A protein surface that mixes aromatic rings with charged groups poses a double problem: a partner must cover the rings closely without burying a charge or hydrogen-bonding group unpaired. Here the surface belongs to a histidine kinase sequence from the Terrabacteria group, possibly a single domain, and the binder is an antibody Fv. All structures and binding effects below are computed, not measured.

Target: MSLFMYDMDELRSQVQEAFGDTEHYLVVVKHNNWQSDIIKLFINSLYYATDSSRQFIVYFSPKGIYEKELGTPLKSDFVLMPWHEIEELSLKPWWAHKVIRFLHLGKNMGYEVNFWGRVNKDNKANLANLVANNWRRDL

Starting binder: VH: EVQLVQSGAEVKKPGASVKVSCKASGYTSPENWIYWVRQAPGQGLEWIGEIYLDDGSSNFNEKFKSRATLTVDTSTSTAYLELSSLRSEDTAVYYCARGFGMDYWGQGTLVTVSS VL: DIQMTQSPSSLSASVGDRVTITCKASQNIEIFLAWFQQKPGKAPKGLIRSASVLDSGVPSRFSGSGSGTDFTLTISSLQPEDFATYYCQQGGSDPLTFGQGTKVEIK

Here is the predicted structure of the unmutated complex.
Amino acid sequence: MSLFMYDMDELRSQVQEAFGDTEHYLVVVKHNNWQSDIIKLFINSLYYATDSSRQFIVYFSPKGIYEKELGTPLKSDFVLMPWHEIEELSLKPWWAHKVIRFLHLGKNMGYEVNFWGRVNKDNKANLANLVANNWRRDL
Amino acid sequence: EVQLVQSGAEVKKPGASVKVSCKASGYTSPENWIYWVRQAPGQGLEWIGEIYLDDGSSNFNEKFKSRATLTVDTSTSTAYLELSSLRSEDTAVYYCARGFGMDYWGQGTLVTVSS
Amino acid sequence: DIQMTQSPSSLSASVGDRVTITCKASQNIEIFLAWFQQKPGKAPKGLIRSASVLDSGVPSRFSGSGSGTDFTLTISSLQPEDFATYYCQQGGSDPLTFGQGTKVEIK
């Protein structure tokens, strides 16, 4: 497994350029089928290691959640999931882990939020901001 | 082989503090959380909190947050639980556990609080 | 706090019996439930994670099922080494909480 090695200044610059704000983004491991991914992880820890390259920048806005996959060498735009497509969003523990759980058009999604590692340095403060502001959903 | 070795039994008076150690050895997985759980005599299990061995990030059961301190010595892969202002109801076996869903457990440390 | 209620609190059984222990969560915890075995004087030992996935080295006579609020641990043919106390534990909400335990005794 190889961790994605972004310069934090470059990462913050991308978010600043796109949204004008670096206090409402997270770097997450995205799970498109949360329950299936958790079962696979317990059965085969290698699956978790090989899937770690699916890290995303996620930015929470009054319109919804914008996503962009880390590590793409080509220019790519953030993709919006509008709030009307998102249901049951909540921050849940998973033993010691933190996971933002939600349904996107009925599909079980999970954002695993880690606080260790180079790209995750802003996650602790930004997650606290998001929780305190109800994910910016009411703005 | 993953092993968790805890410090020995302690006898304390009410109002004192106790510090229990938990040394991790053997192969280390990417999941380096140490959980702390206690069990009073003849009773069930109660989660106290957890700490990440690599950087000391921690979470607490709110019940213990004002009296419990979790620390880590990363150079020795050792986690510590310190519980202050001890009362007789704190008499319990204190366990550390490791891994997803608490796969591996230490042998336990009996802490007896008596006047 | 999510309360975990196990049933029964204790049971007596013979070697070879099928044993069923239930665990009920006060709120939906999806599949984030673990089962532990504890023998007297010993630390707990993990049996099952994510409601149904056996931990490494656990005999196949142990099985788990359920999701949401209702969970079951089954021992298909009880062996002498299975006389112990069994705990369920939820990992889906803080604080992490355990059931009160089910003691399985020899009849």

H: and L: mark the binder's heavy and light chains, each numbered sequentially; unprefixed residues are the target's. Each round modifies the baseline, the best design so far. Initially this is the starting binder, which has no reliably modelled position on the target.

Round 1 changes H:tyrosine 52 to arginine in CDR-H2 and H:glycine 101 to aspartate in CDR-H3. With these mutations, the baseline is predicted to remain the better binder. Both add charge, but neither design docks convincingly, so contacts offer no explanation.

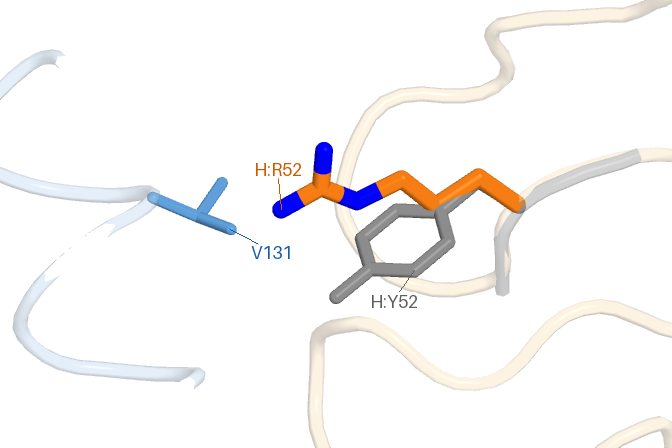
H:Tyr52 to arginine near Val131, with the old binder laid onto the new pose; old side chains are gray, new ones orange and target residues blue. These views use one predicted model apiece and draw its polar contacts as dashes; the text counts only contacts that most of the models share.

In round 2, changing H:phenylalanine 100 to methionine in CDR-H3 and L:glutamine 89 to leucine in CDR-L3 weakens predicted binding. A ring and a polar amide are removed, and the binder's placement stays uncertain.

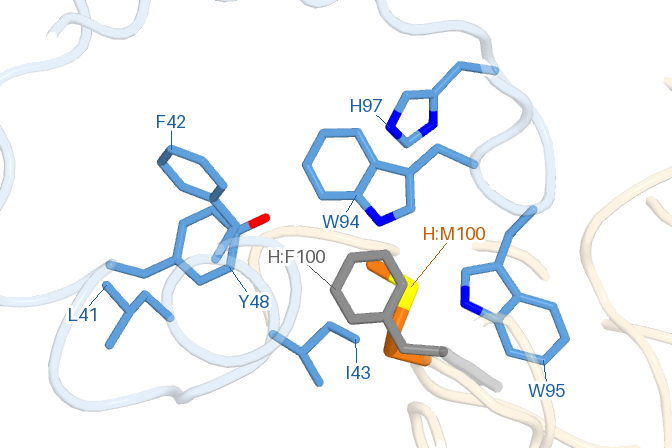
H:Phe100 to methionine, with target residues including Leu41, Phe42, Trp94 and His97.

Round 3 takes H:tyrosine 35 to isoleucine in CDR-H1 and L:glutamine 89 to arginine. The complex is predicted to be less tight than the baseline's. Again there is no dependable pose from which to assign a cause.

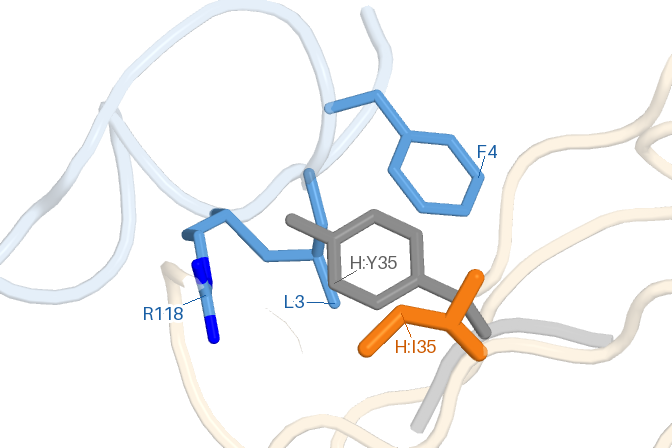
H:Tyr35 to isoleucine near Leu3, Phe4 and Arg118, with the old binder laid onto the new pose.

In round 4, the CDR-H1 variant H:tryptophan 33 to tyrosine is modelled as an improved binder. A credible pose appears, with H:Tyr33 resting on Ala96. The smaller ring may fit where the indole could not. This becomes the baseline.

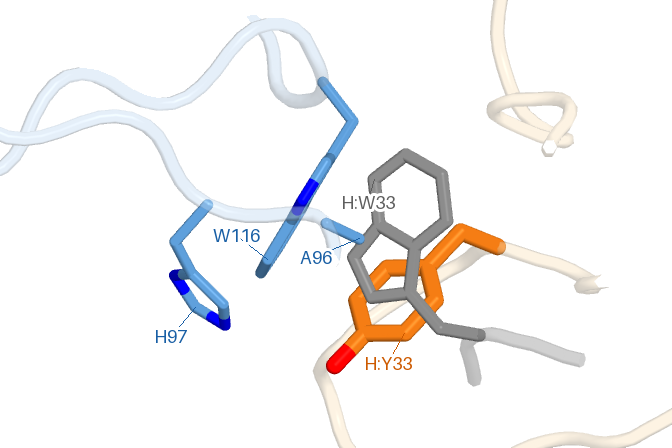
H:Trp33 to tyrosine, with Ala96, His97 and Trp116.

Round 5 changes H:tyrosine 52 to asparagine and H:serine 57 to aspartate, both in CDR-H2. With these, the baseline is predicted to be outperformed. H:Tyr52 lay against Ala96, Phe115 and Trp116 and hydrogen-bonded to the Ala96 backbone; the compact asparagine instead bonds to the Phe115 backbone. H:Asp57 turns serine's simple contact with Lys124 into a salt bridge. Elsewhere, H:Phe100 reaches Leu41 and Tyr48, and L:Val53 reaches Ile43. Either mutation could account for the gain, and both are kept.

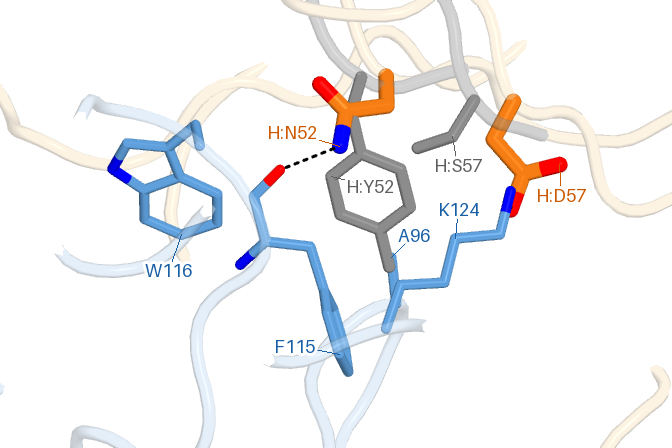
H:Tyr52 to asparagine and H:Ser57 to aspartate, with Ala96, Phe115, Trp116 and Lys124.

In round 6, changing L:glycine 91 to arginine and L:glycine 92 to serine in CDR-L3 greatly weakens predicted binding. L:Gly91 made a main-chain hydrogen bond with Trp95, and L:Gly92 grazed Pro93; the variant has no reliable pose. So close an approach plausibly leaves little room for side chains. The baseline stands.

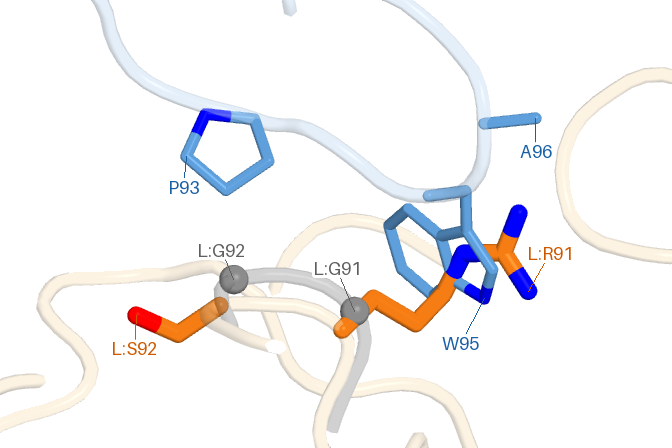
L:Gly91 to arginine and L:Gly92 to serine, laid onto the earlier pose beside Pro93, Trp95 and Ala96.

Round 7 takes H:glutamate 31 to aspartate in CDR-H1 and H:glutamate 50 to phenylalanine in CDR-H2. The complex is predicted to be tighter than the baseline's. Where glutamate only leaned on His97, the shorter H:Asp31 also hydrogen-bonds to it. H:Phe50 keeps the contact with Ala96, probably suiting its methyl group better than a carboxylate does. A hydrogen bond from L:Arg49 to the Phe42 backbone drops out of this model. The pair is carried forward, its separate contributions unknown.

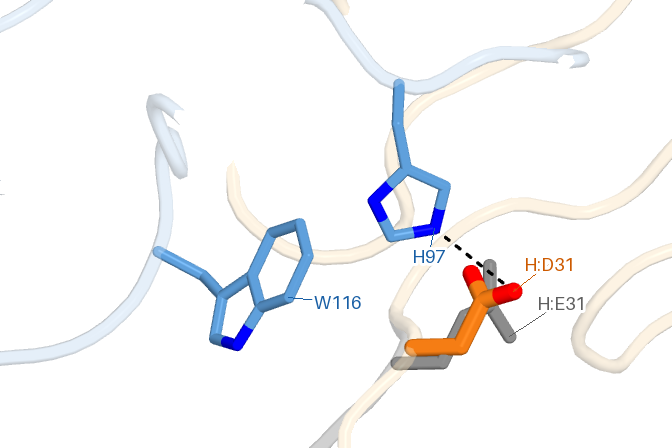
H:Glu31 to aspartate, with His97 and Trp116.

In round 8, the variant H:tyrosine 33 to leucine is modelled as a severely compromised binder. The tyrosine by now touches Ala96, His97 and Trp116, whereas leucine leaves the whole pose in doubt. A branched aliphatic group apparently cannot replace a flat ring here, and tyrosine stays.

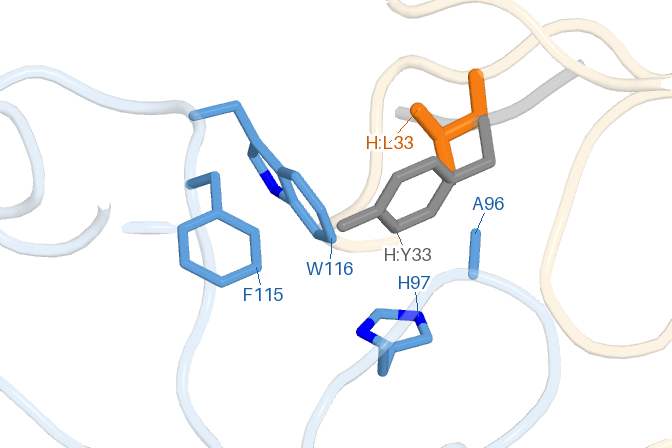
H:Tyr33 to leucine, with Ala96, His97, Phe115 and Trp116.

Round 9 changes L:proline 95 to valine in CDR-L3. With this mutation, the baseline is predicted to be surpassed. Neither residue touches the target consistently, but neighbouring L:Asp94 gains a salt bridge with Lys98, while L:Ile31 loses Gln35 and L:Val53 loses Ile39. The effect seems indirect: removing proline's backbone constraint may let the loop reposition its aspartate. Valine joins the baseline.

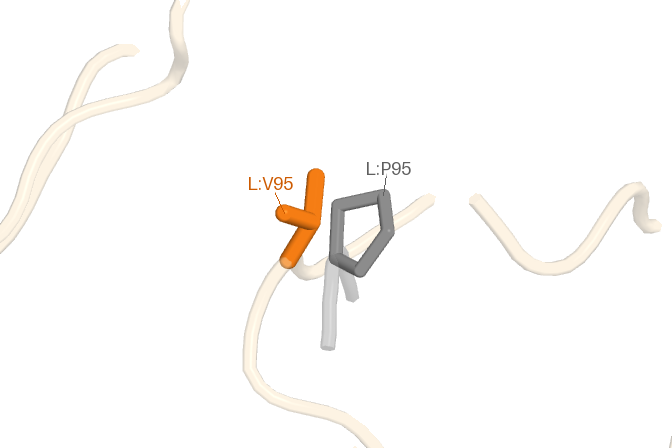
L:Pro95 to valine, with no target residue close enough to be drawn.

In round 10, changing H:tyrosine 33 to isoleucine and L:serine 93 to glycine in CDR-L3 weakens predicted binding. Isoleucine keeps Ala96 but misses His97 and Trp116. H:Asn32 and H:Asp54 also leave Trp116, and H:Asn52 loses its bond to Phe115. Glycine, like serine, only brushes Pro93. The losses point toward H:33, though the pairing prevents certainty. Neither mutation is kept.

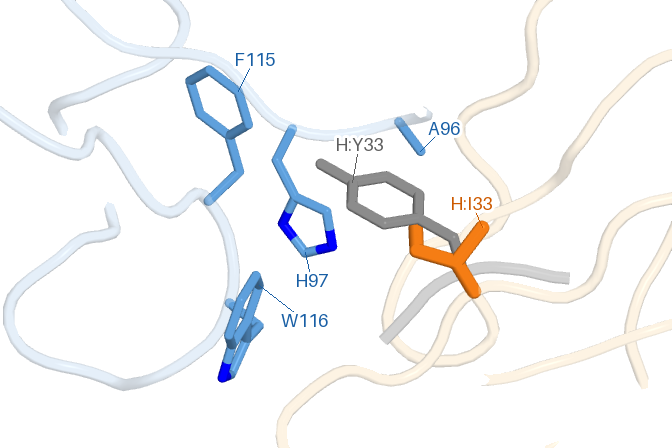
H:Tyr33 to isoleucine, with Ala96, His97, Phe115 and Trp116.

Round 11 takes H:asparagine 32 to isoleucine in CDR-H1 and H:asparagine 52 to leucine. The complex is predicted to be far less tight than the baseline's. H:Asn32 lay against Trp116 and H:Asn52 bonded to the Phe115 backbone; the variant no longer docks reliably. Leucine's side chain cannot make that bond, although either mutation may be responsible. Both asparagines stay.

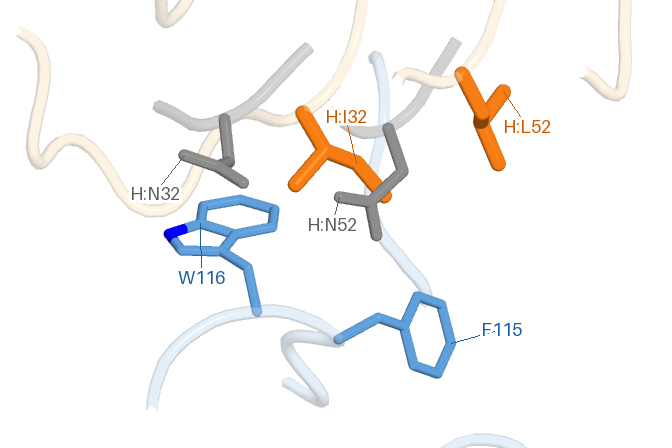
H:Asn52 to leucine and H:Asn32 to isoleucine, with Phe115 and Trp116.

In round 12, the framework variant L:arginine 49 to tryptophan is modelled as a poorer binder. In the current baseline, arginine lies against Phe42 and again hydrogen-bonds to its backbone. Tryptophan instead touches Ile39, Lys40, Ile43 and Trp94, while H:Pro30 gains Tyr48 and H:Asp31 gains Trp116. However, L:Val53 loses Phe42 and the Lys98 salt bridge disappears. Broader packing apparently fails to repay the lost polar pairings, so arginine stays.

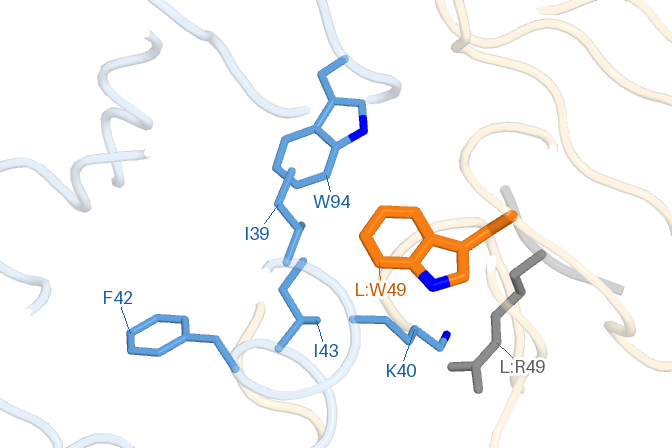
L:Arg49 to tryptophan, with Ile39, Lys40, Phe42, Ile43 and Trp94.

Round 13 changes H:tyrosine 33 to phenylalanine. With this mutation, the baseline is predicted to remain the stronger binder. The ring still meets Ala96, His97 and Trp116. H:Pro30 gains Tyr48 and H:Asp55 pairs with Lys124, while H:Phe100 loses Leu41. The hydroxyl seems to matter, but these contacts do not clearly show why. Tyrosine is retained.

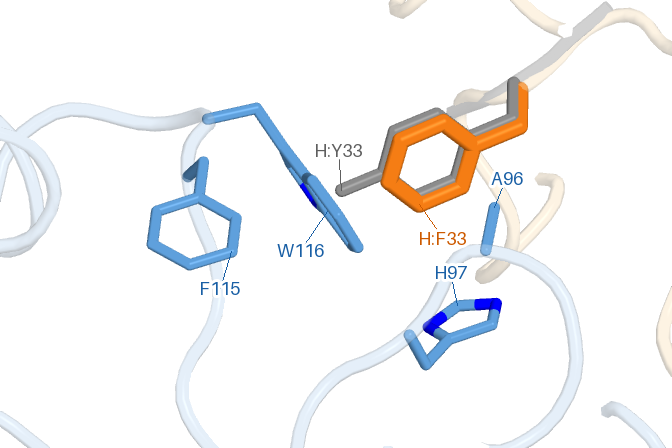
H:Tyr33 to phenylalanine, with Ala96, His97, Phe115 and Trp116.

In round 14, changing L:aspartate 94 to tyrosine in CDR-L3 weakens predicted binding. The Lys98 salt bridge gives way to a hydrogen bond with the Leu91 backbone and contact with Pro93. L:Ile31 regains Gln35, and L:Val53 trades Ile43 for Ile39. The charge pair appears to be worth more, consistent with round 9, and aspartate stays.

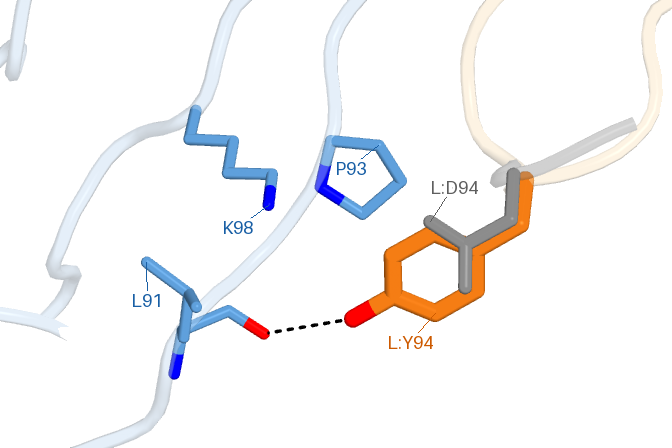
L:Asp94 to tyrosine, with Leu91, Pro93 and Lys98.

Round 15 takes H:proline 30 to glutamate in CDR-H1 and L:glycine 91 to glutamate. The complex is predicted to be much less tight than the baseline's. H:Pro30 only skimmed Ser45 and Trp116, whereas L:Gly91 bonded to the Trp95 backbone; the variant's pose is unreliable. Large side chains of either charge at L:91 have now accompanied steep losses, suggesting crowding, though neither was tested alone.

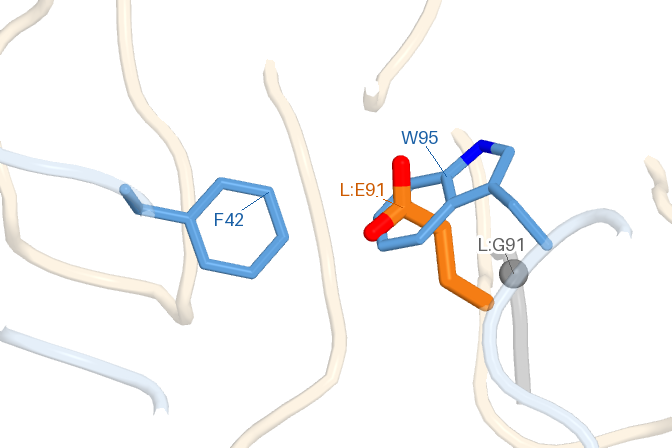
L:Gly91 to glutamate, laid onto the earlier pose beside Phe42 and Trp95.

The best design is therefore that of round 9, carrying H:Asp31, H:Tyr33, H:Phe50, H:Asn52, H:Asp57 and L:Val95. It is predicted to bind far better than the start, through a confidently modelled interface.

Final binder: VH: EVQLVQSGAEVKKPGASVKVSCKASGYTSPDNYIYWVRQAPGQGLEWIGFINLDDGDSNFNEKFKSRATLTVDTSTSTAYLELSSLRSEDTAVYYCARGFGMDYWGQGTLVTVSS VL: DIQMTQSPSSLSASVGDRVTITCKASQNIEIFLAWFQQKPGKAPKGLIRSASVLDSGVPSRFSGSGSGTDFTLTISSLQPEDFATYYCQQGGSDVLTFGQGTKVEIK

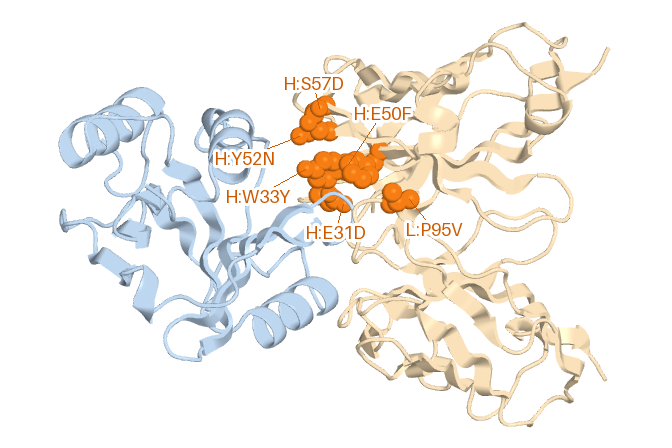
The final complex, with the target pale blue, the binder pale orange and side chains that differ from the start as orange spheres.

The predictions favor a close enclosure of Trp95 and Ala96. H:Tyr35, H:Met102, L:Phe32, L:Ala34 and L:Leu96 surround Trp95, while L:Gln89 and the L:Gly91 backbone hydrogen-bond to it. H:Phe50 and H:Tyr35 cover Ala96, as does H:33, where tyrosine is preferred to tryptophan, phenylalanine or branched aliphatic residues and also spans His97 and Trp116. H:Phe100, L:Phe32 and L:Val53 supply nonpolar cover for the helical face around Ile38, Phe42 and Ile43.

Around this core, the models favor matched polar groups: H:Asp31 for His97, H:Asn52 and L:Arg49 for the Phe115 and Phe42 backbones, and carboxylates at H:57, L:94 and L:30 for Lys124, Lys98 and Arg101, with valine rather than proline at L:95. They disfavor losing the H:33 ring, trading a polar pairing for hydrophobic bulk and, probably, crowding Trp95 with a large side chain at L:91.